# A nanobody against a Streptomyces nuclear transport factor 2 family protein

The surface this nanobody covered on its target, a Streptomyces protein of the nuclear transport factor 2 family, centred on a helix, with a polar edge on one side and a largely hydrophobic loop on the other. Every structure and binding outcome here was computed, with no experimental support.

Target sequence: MNIQEIAETWVDAYNRQDTERYHALYSDNPEVIADRFGIRIRGKQANRELISTYLAVLPDGRMTVKSLIPGDHLVAMEVDFVGTVAPGFGKLPGLPDPGQRFSAELCVVLEFHDGLICRERDYSDLPH

Starting nanobody: QVKLEESGGGSVQAGGSLRLSCAASGHIGGRVSMGWFRQVPGKEREGVARIDALGLFTWYADSVRDRFTISQDNAKNTVYLQMNSLKLEDTAIYYCTLLLQRPGRRAKFYDVWGQGTQVTVSS

Computed backbone of the complex, before any changes:
Amino acid sequence: MNIQEIAETWVDAYNRQDTERYHALYSDNPEVIADRFGIRIRGKQANRELISTYLAVLPDGRMTVKSLIPGDHLVAMEVDFVGTVAPGFGKLPGLPDPGQRFSAELCVVLEFHDGLICRERDYSDLPH
Amino acid sequence: QVKLEESGGGSVQAGGSLRLSCAASGHIGGRVSMGWFRQVPGKEREGVARIDALGLFTWYADSVRDRFTISQDNAKNTVYLQMNSLKLEDTAIYYCTLLLQRPGRRAKFYDVWGQGTQVTVSS
Repeated sequence: MNIQEIAETWVDAYNRQDTERYHALYSDNPEVIADRFGIRIRGKQANRELISTYLAVLPDGRMTVKSLIPGDHLVAMEVDFVGTVAPGFGKLPGLPDPGQRFSAELCVVLEFHDGLICRERDYSDLPH
Repeated sequence: QVKLEESGGGSVQAGGSLRLSCAASGHIGGRVSMGWFRQVPGKEREGVARIDALGLFTWYADSVRDRFTISQDNAKNTVYLQMNSLKLEDTAIYYCTLLLQRPGRRAKFYDVWGQGTQVTVSS
């Protein structure tokens, strides 16, 4: 698969909650950065824990790709994210009350090495 | 099988402090978060504090905000609850919880609960 197809698979795997397929797209020691949220992690295990948290808090979370811009070694995507905040966490900073809809506009940049995601940078319109 | 062991409960005068600990042991895959609930006999359990496995997000009930602090030691799968400025209404059984994701192609979640530890605040 070329990197555009891998980026599309990344979205599909997330939307299906297919965590095995999702994590198989990453290299052995990926870096994931979402500076707006203070997130900077490295390693497959840390990334598994991050994704498990996202799925637990927003179990119906879904990404819709608005645009996809491929480059030589990266893919940038504009994504609408929507979901419903799960009741088991109480009121979380930056999220609406449990049971309420949450939405965000994201820019996701996936960087590739040898056909695997080695770095992910997530930008959002959410307040800091 | 995952087990949770709470410690640090006890009796303290109002205005005092206690520190609870909860250690998770066993096959711990798919960690999502650890936290604390409390229960006054005859009432429903209420959430107190929660922290995700990476320590990126913390949550506190309004009744304990600014008095309680949750933290964790990732190397030992242990979470701590520092309880300062304790009030009579903080008297309860405090339960440690661990939220896990089951392995597989579809995310499924379940809670593990500790046995509970008594906290008693007196005037």

Numbering runs sequentially along each chain rather than by an antibody scheme. All replacements were in the binder's loops, CDR1 to CDR3. Each mutant was built from and compared with the current lead, initially the starting design.

## The target's Phe89 loop

The first mutant combined p.Trp59Gly, p.Leu99Tyr and p.Arg106Tyr. Trp59 (CDR2) had rested on target Phe89 and Gly90, Leu99 (CDR3) on Phe89, and Arg106 (CDR3) had grazed Gln17. Affinity was predicted to fall, and no reliable pose emerged. Glycine may have left the target loop uncovered.

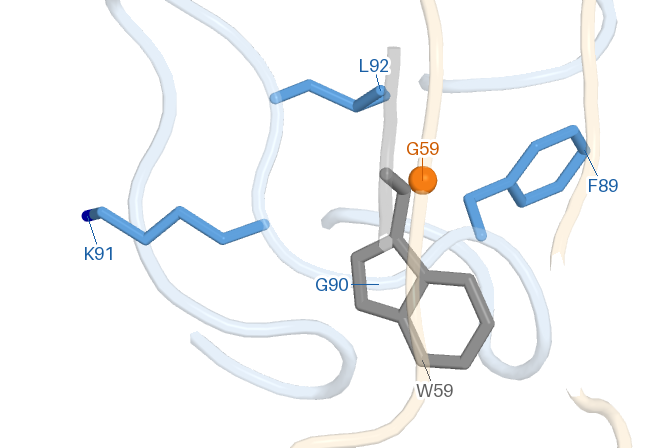
Binder p.Trp59Gly beside target Phe89 and Gly90, with the old side chain gray, the new orange and target residues blue. In every panel, a dashed line is a polar contact in that particular model; only those that persist from model to model count as bonds in the text.

Next came p.Leu56Ile, p.Phe57Tyr and p.Arg106Gln. In CDR2, Leu56 had brushed target Gly38, Ile39 and Leu50, while Phe57 lay on Thr53. In silico, affinity was essentially unchanged, and the lead stayed. Ile56 met target Pro93, Tyr57 met Phe89 and Leu92, and binder Gln101 hydrogen-bonded to Thr19. These conservative replacements apparently traded comparable contacts.

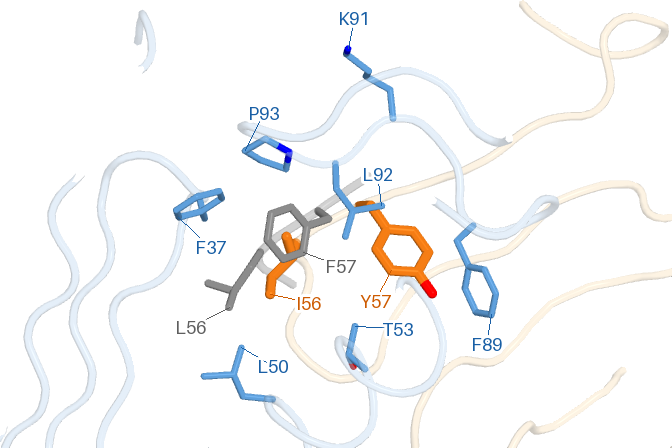
Binder p.Phe57Tyr and p.Leu56Ile near target Thr53, Phe89, Leu92 and Pro93.

Another mutant carried p.Trp59Arg, p.Leu99Ile and p.Ala107Asn, altering two neighbours of target Phe89 and a CDR3 alanine that sat against Gln17. The computed verdict was an impaired binder, with no dependable placement. Arginine's charge may have suited the hydrophobic loop poorly.

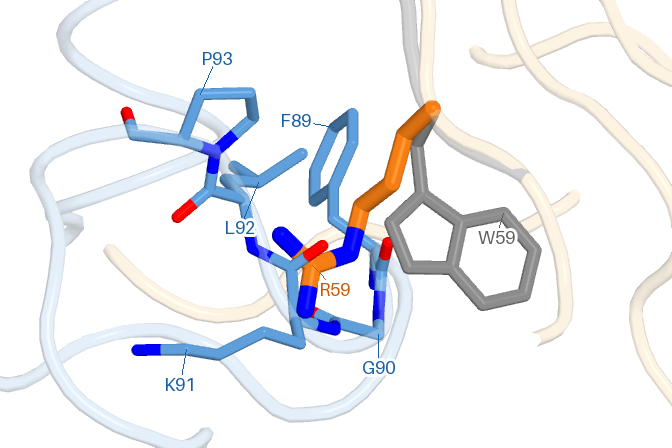
Binder p.Trp59Arg, laid onto the earlier pose, near target Phe89 and Leu92.

## The target's central helix

The replacements p.Val32Ile, p.Leu54Met and p.Arg106Ser followed. Val32 (CDR1) had touched target Ser52 and Ala56, and Leu54 (CDR2) had nestled among Ala46, Glu49 and Leu50. Modelling suggested poorer binding and left the pose uncertain. Both helix contacts stayed hydrophobic, so shape may have mattered.

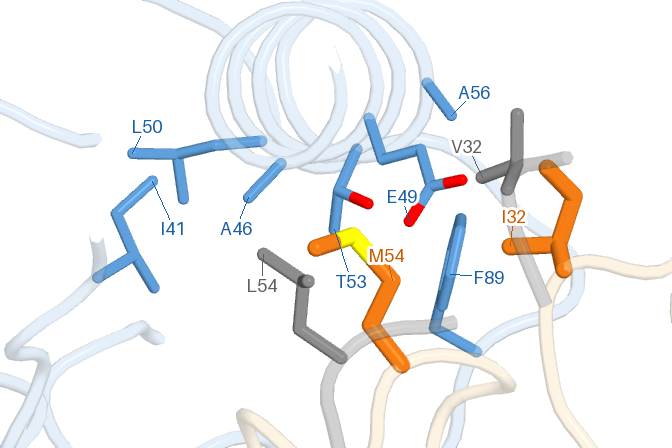
Binder p.Leu54Met and p.Val32Ile near target Ala46, Glu49, Leu50 and Ala56.

The same leucine changed in a mutant with p.Leu54Phe, p.Gly104Trp and p.Arg106Ser. The backbone of Gly104 (CDR3) had hydrogen-bonded to target Thr19. A loss of affinity was expected, and the binder could not be placed reliably. Either aromatic ring could have crowded its site.

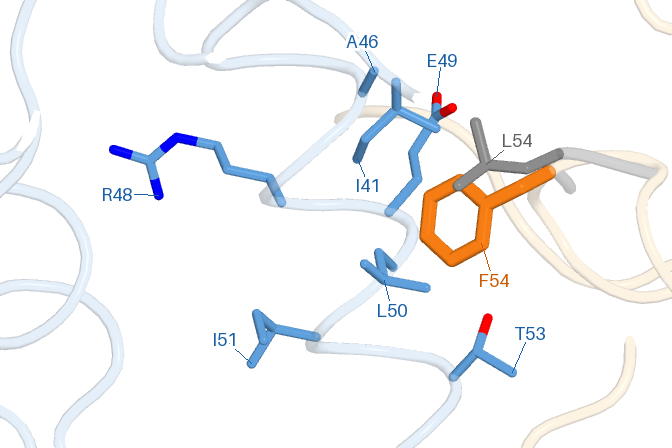
Binder p.Leu54Phe, laid onto the earlier pose, near target Ala46, Glu49 and Leu50.

Within CDR2, p.Arg50Phe, p.Ala53Tyr and p.Leu56Tyr came together. Arg50 had leaned on target Phe89 and Ala53 on Glu49, while Leu56 made only light contact. In silico, affinity dropped, without a trustworthy pose. Alanine's place against the helix may have been too tight for tyrosine.

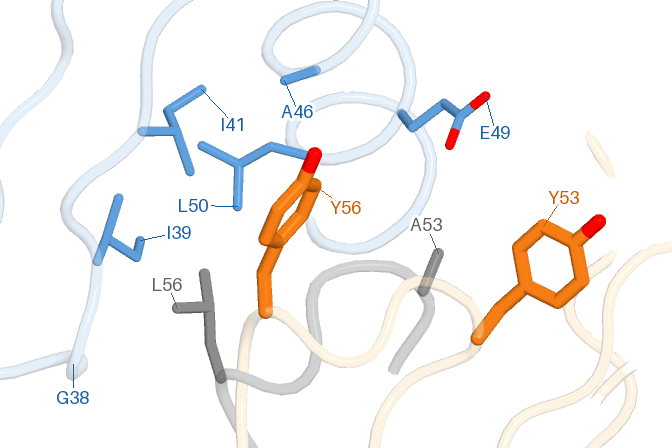
Binder p.Leu56Tyr and p.Ala53Tyr near target Ile39, Glu49 and Leu50.

The next mutant held p.Arg31Ile, p.Phe57Met and p.Arg106Pro. Arg31 (CDR1) had skimmed target Glu49 and Ser52, Phe57 had covered Thr53, and Arg106 had grazed Gln17. It was predicted to be a weaker binder. With no settled pose, contacts could not identify the cause.

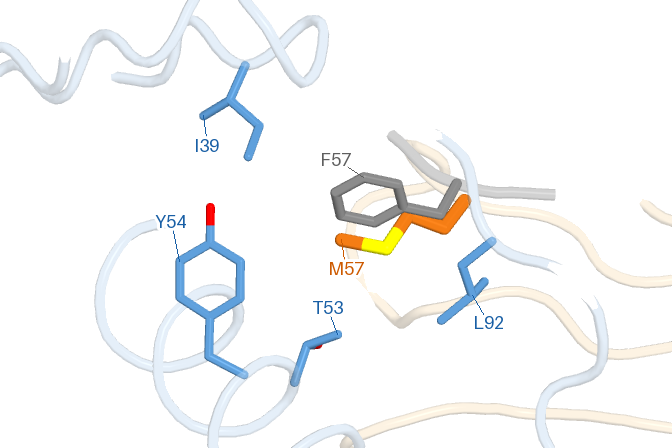
Binder p.Phe57Met near target Thr53, Tyr54 and Leu92.

Then p.Arg50Gly and p.Leu56Ala, which trimmed side chains near target Phe89 and Ile39, accompanied p.Gln101Leu. Gln101 (CDR3) had lain against target Ser52 and hydrogen-bonded to it. The calculation pointed to poorer binding and gave no credible pose. Leucine cannot make that side-chain bond, one plausible cost among several.

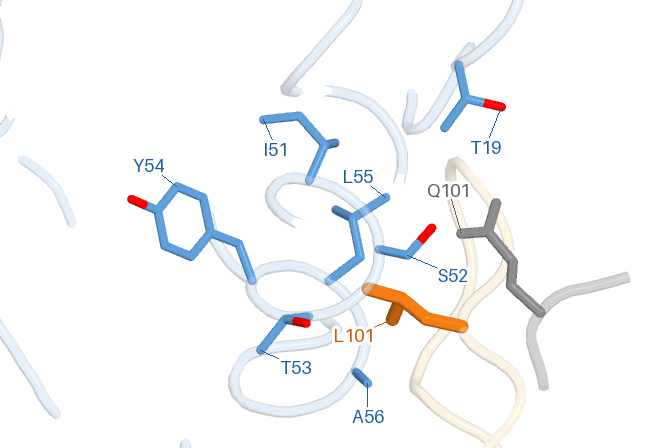
Binder p.Gln101Leu, laid onto the earlier pose, near target Thr19 and Ser52.

## The target's polar edge

With p.Arg31Thr, p.Gly104Ala and p.Ala107Leu, a light helix contact changed along with the small residues beside target Thr19 and Gln17. Predicted affinity fell, and placement was again uncertain. CDR3 may have needed glycine's flexibility or alanine's small size.

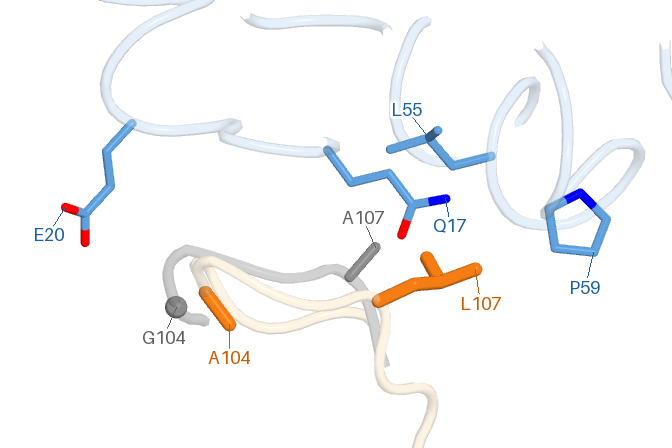
Binder p.Ala107Leu and p.Gly104Ala near target Gln17, Glu20 and Leu55.

The following mutant joined p.Gly30Asn (CDR1) with p.Arg105Pro and p.Lys108Glu (CDR3). Only Arg105 had touched the target consistently, and lightly, from Arg16 to Glu20. In silico, affinity held about level, so the lead remained. Asn30 brushed target Gln45, Arg48 and Ser52, and Pro105 skimmed Gln17 to Thr19. Target Thr19 hydrogen-bonded to binder Gln101 instead of Gly104, possibly an even exchange.

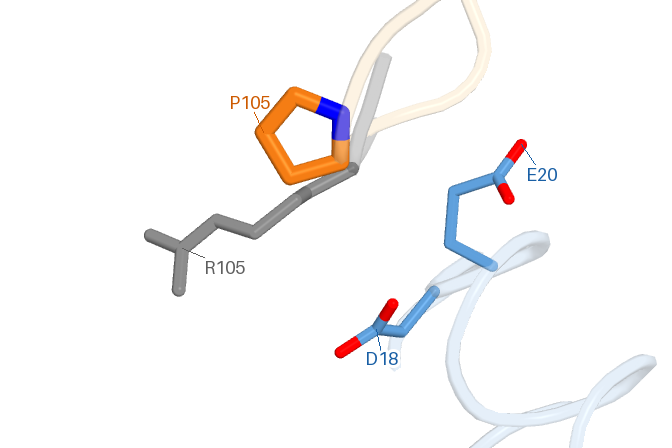
Binder p.Arg105Pro near target Asp18 and Glu20.

A related mutant paired p.Gly30Asn with p.Thr58Ile and p.Arg105Gly. Like Gly30, Thr58 (CDR2) had no persistent target contact. The computed verdict was an improved binder, and all three replacements entered the current lead. Contacts closely resembled the previous mutant's, and Ile58 stayed off the target, so they did not explain the gain.

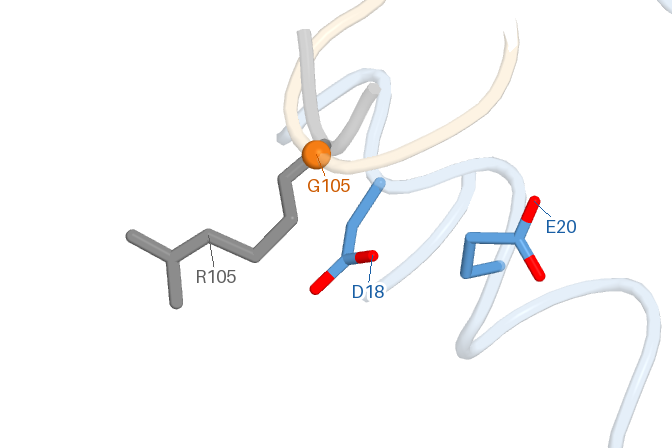
Binder p.Arg105Gly near target Asp18 and Glu20.

## Along the helix and its flanks

On this lead came p.Asp52Ser, p.Phe57Lys and p.Arg106Ser. Asp52 (CDR2) had grazed target Thr53, Phe57 had rested on it, and Arg106 had brushed Arg16 and Gln17. Modelling suggested much poorer binding, with no reliable pose. Lysine may have brought charge into a mostly nonpolar patch.

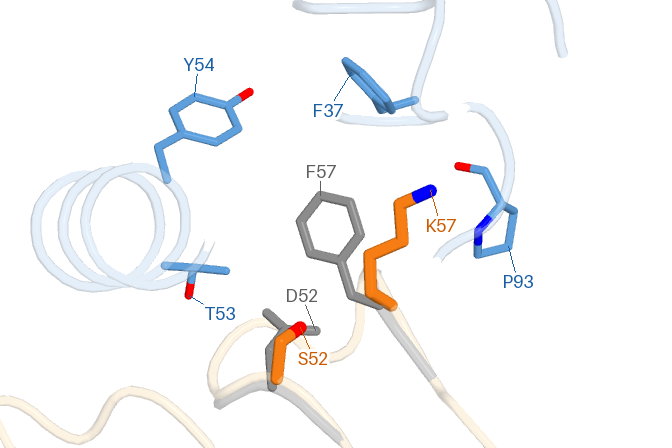
Binder p.Phe57Lys and p.Asp52Ser, laid onto the earlier pose, near target Thr53 and Tyr54.

Three small residues grew in p.Ala53Val, p.Gly104Tyr and p.Ala107His. Ala53 had touched target Glu49, Gly104 had skimmed Thr19 and Glu20, and Ala107 had shared a backbone hydrogen bond with Gln17. Affinity was expected to decline, and the pose was unresolved. Limited room would fit every replacement tried at these positions, though none was tested alone.

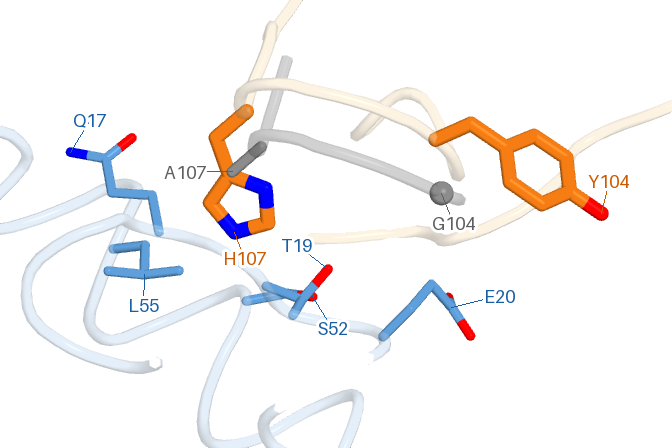
Binder p.Ala107His and p.Gly104Tyr near target Gln17, Thr19 and Glu20.

Next were p.Asn30Leu, p.Ser33Phe and p.Trp59Met. Asn30 had brushed the target helix, Ser33 (CDR1) had grazed Phe89, and Trp59 had covered Phe89 to Lys91. In silico, affinity rose sharply, making this the current lead. Leu30 lay against target Arg48, Glu49 and Ser52, Phe33 against Thr53 and Val57, and Met59 against Phe89 and Leu92. Binder Phe57 also reached target Tyr54, while Arg50 lost a hydrogen bond to the Gly88 backbone. Broader nonpolar packing probably outweighed that loss, though the replacements shared the credit.

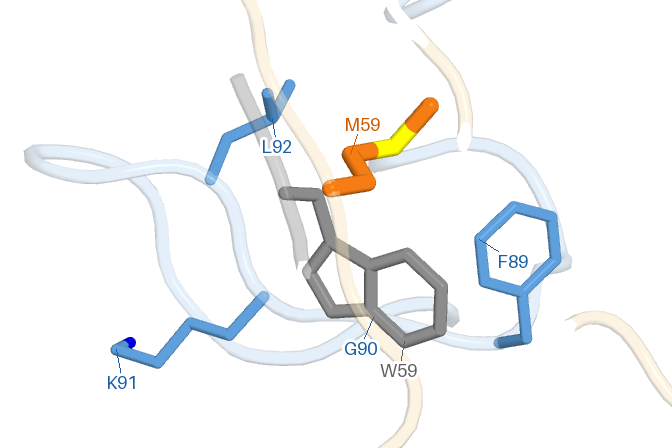
Binder p.Trp59Met near target Phe89 and Leu92.

Then came p.Phe57Met, p.Gly105Arg and p.Arg106Pro. Phe57 had touched target Thr53, Tyr54 and Leu92. Gly105 had hydrogen-bonded through its backbone to Thr19, and Arg106 to the Arg16 backbone. The prediction was an improved binder, which became the current lead. Met57 kept only target Thr53, and binder Val32 lost that contact, but the restored Arg105 formed a salt bridge with Asp18 and Pro106 settled on Gln17. Proline may have stiffened the loop and positioned the arginine. Met57 and Pro106 had earlier accompanied p.Arg31Ile in a predicted loss, so context evidently mattered.

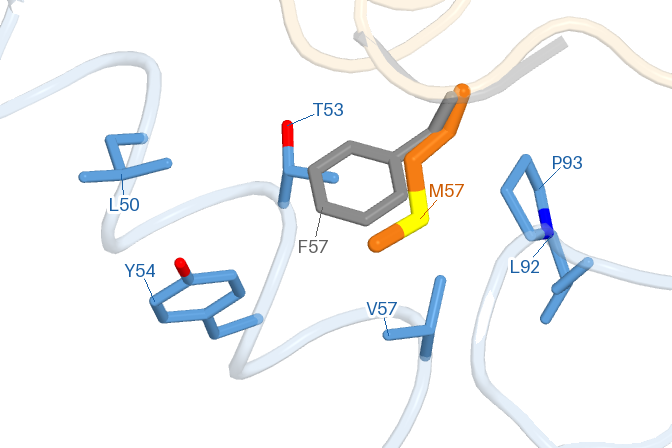
Binder p.Phe57Met near target Thr53, Tyr54 and Leu92.

A further mutant combined p.Met59Tyr, p.Pro103Arg and p.Arg105His. Met59 had rested on target Leu92, Pro103 (CDR3) had grazed Glu20, and Arg105 had paired with Asp18. Modelling suggested far poorer binding. Tyr59 shifted to target Phe89 and Gly90, and neither Arg103 nor His105 held a contact. Binder Gln101 and Pro106 lost their packing, despite gains elsewhere around target Phe89 and Ile41. Histidine, shorter and mostly neutral, probably could not sustain the salt bridge.

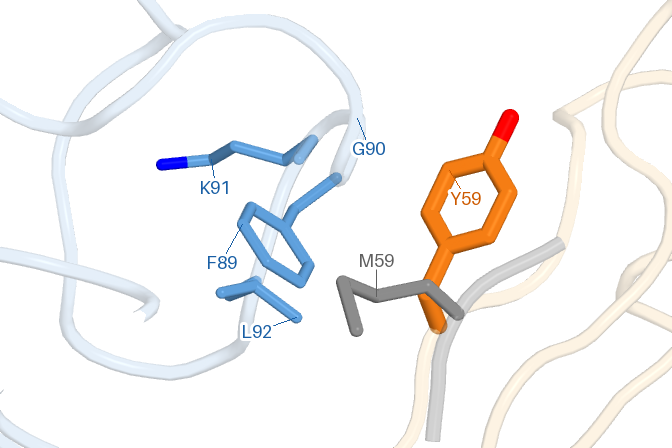
Binder p.Met59Tyr near target Phe89, Gly90 and Leu92.

## The whole interface

The best design carried p.Gly30Leu, p.Ser33Phe, p.Phe57Met, p.Thr58Ile, p.Trp59Met and p.Arg106Pro. It had a confidently modelled interface and was predicted to bind far better than the start.

Final nanobody: QVKLEESGGGSVQAGGSLRLSCAASGHIGLRVFMGWFRQVPGKEREGVARIDALGLMIMYADSVRDRFTISQDNAKNTVYLQMNSLKLEDTAIYYCTLLLQRPGRPAKFYDVWGQGTQVTVSS

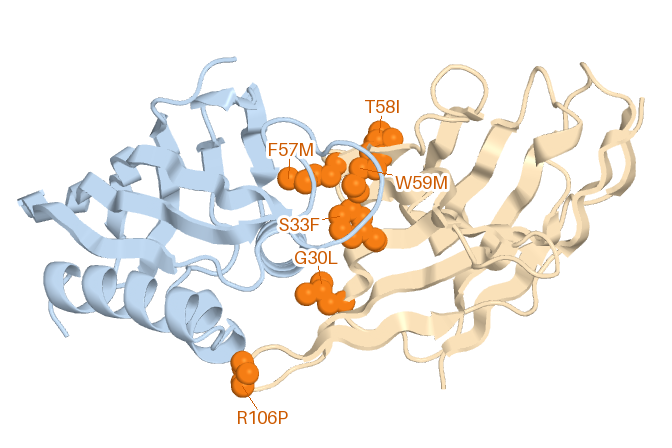
The final complex, with the target pale blue, the binder pale orange and side chains differing from the start as orange spheres.

On the target helix, the predictions favored nonpolar binder side chains: Leu30 over Arg48, Glu49 and Ser52, Val32 on Ser52, Phe33 on Val57, Leu54 among Ala46, Glu49 and Leu50, Met57 on Thr53, and Phe109 on Leu55 and Ala56. At the target loop, they favored flexible, hydrophobic Met59 on Leu92, with Arg50 and framework Phe37 against Phe89.

Toward the polar edge, they favored binder Gln101 hydrogen-bonding to target Thr19 and Ser52, Arg105 pairing with Asp18, Pro106 against Gln17, and the Ala107 backbone bonding to Gln17.

They argued against enlarging binder Ala53, Gly104 or Ala107, replacing Leu54, putting positive charge at 57 or 59, and giving up the Asp18 salt bridge once it had formed. Because replacements always came in groups, each preference remains an inference.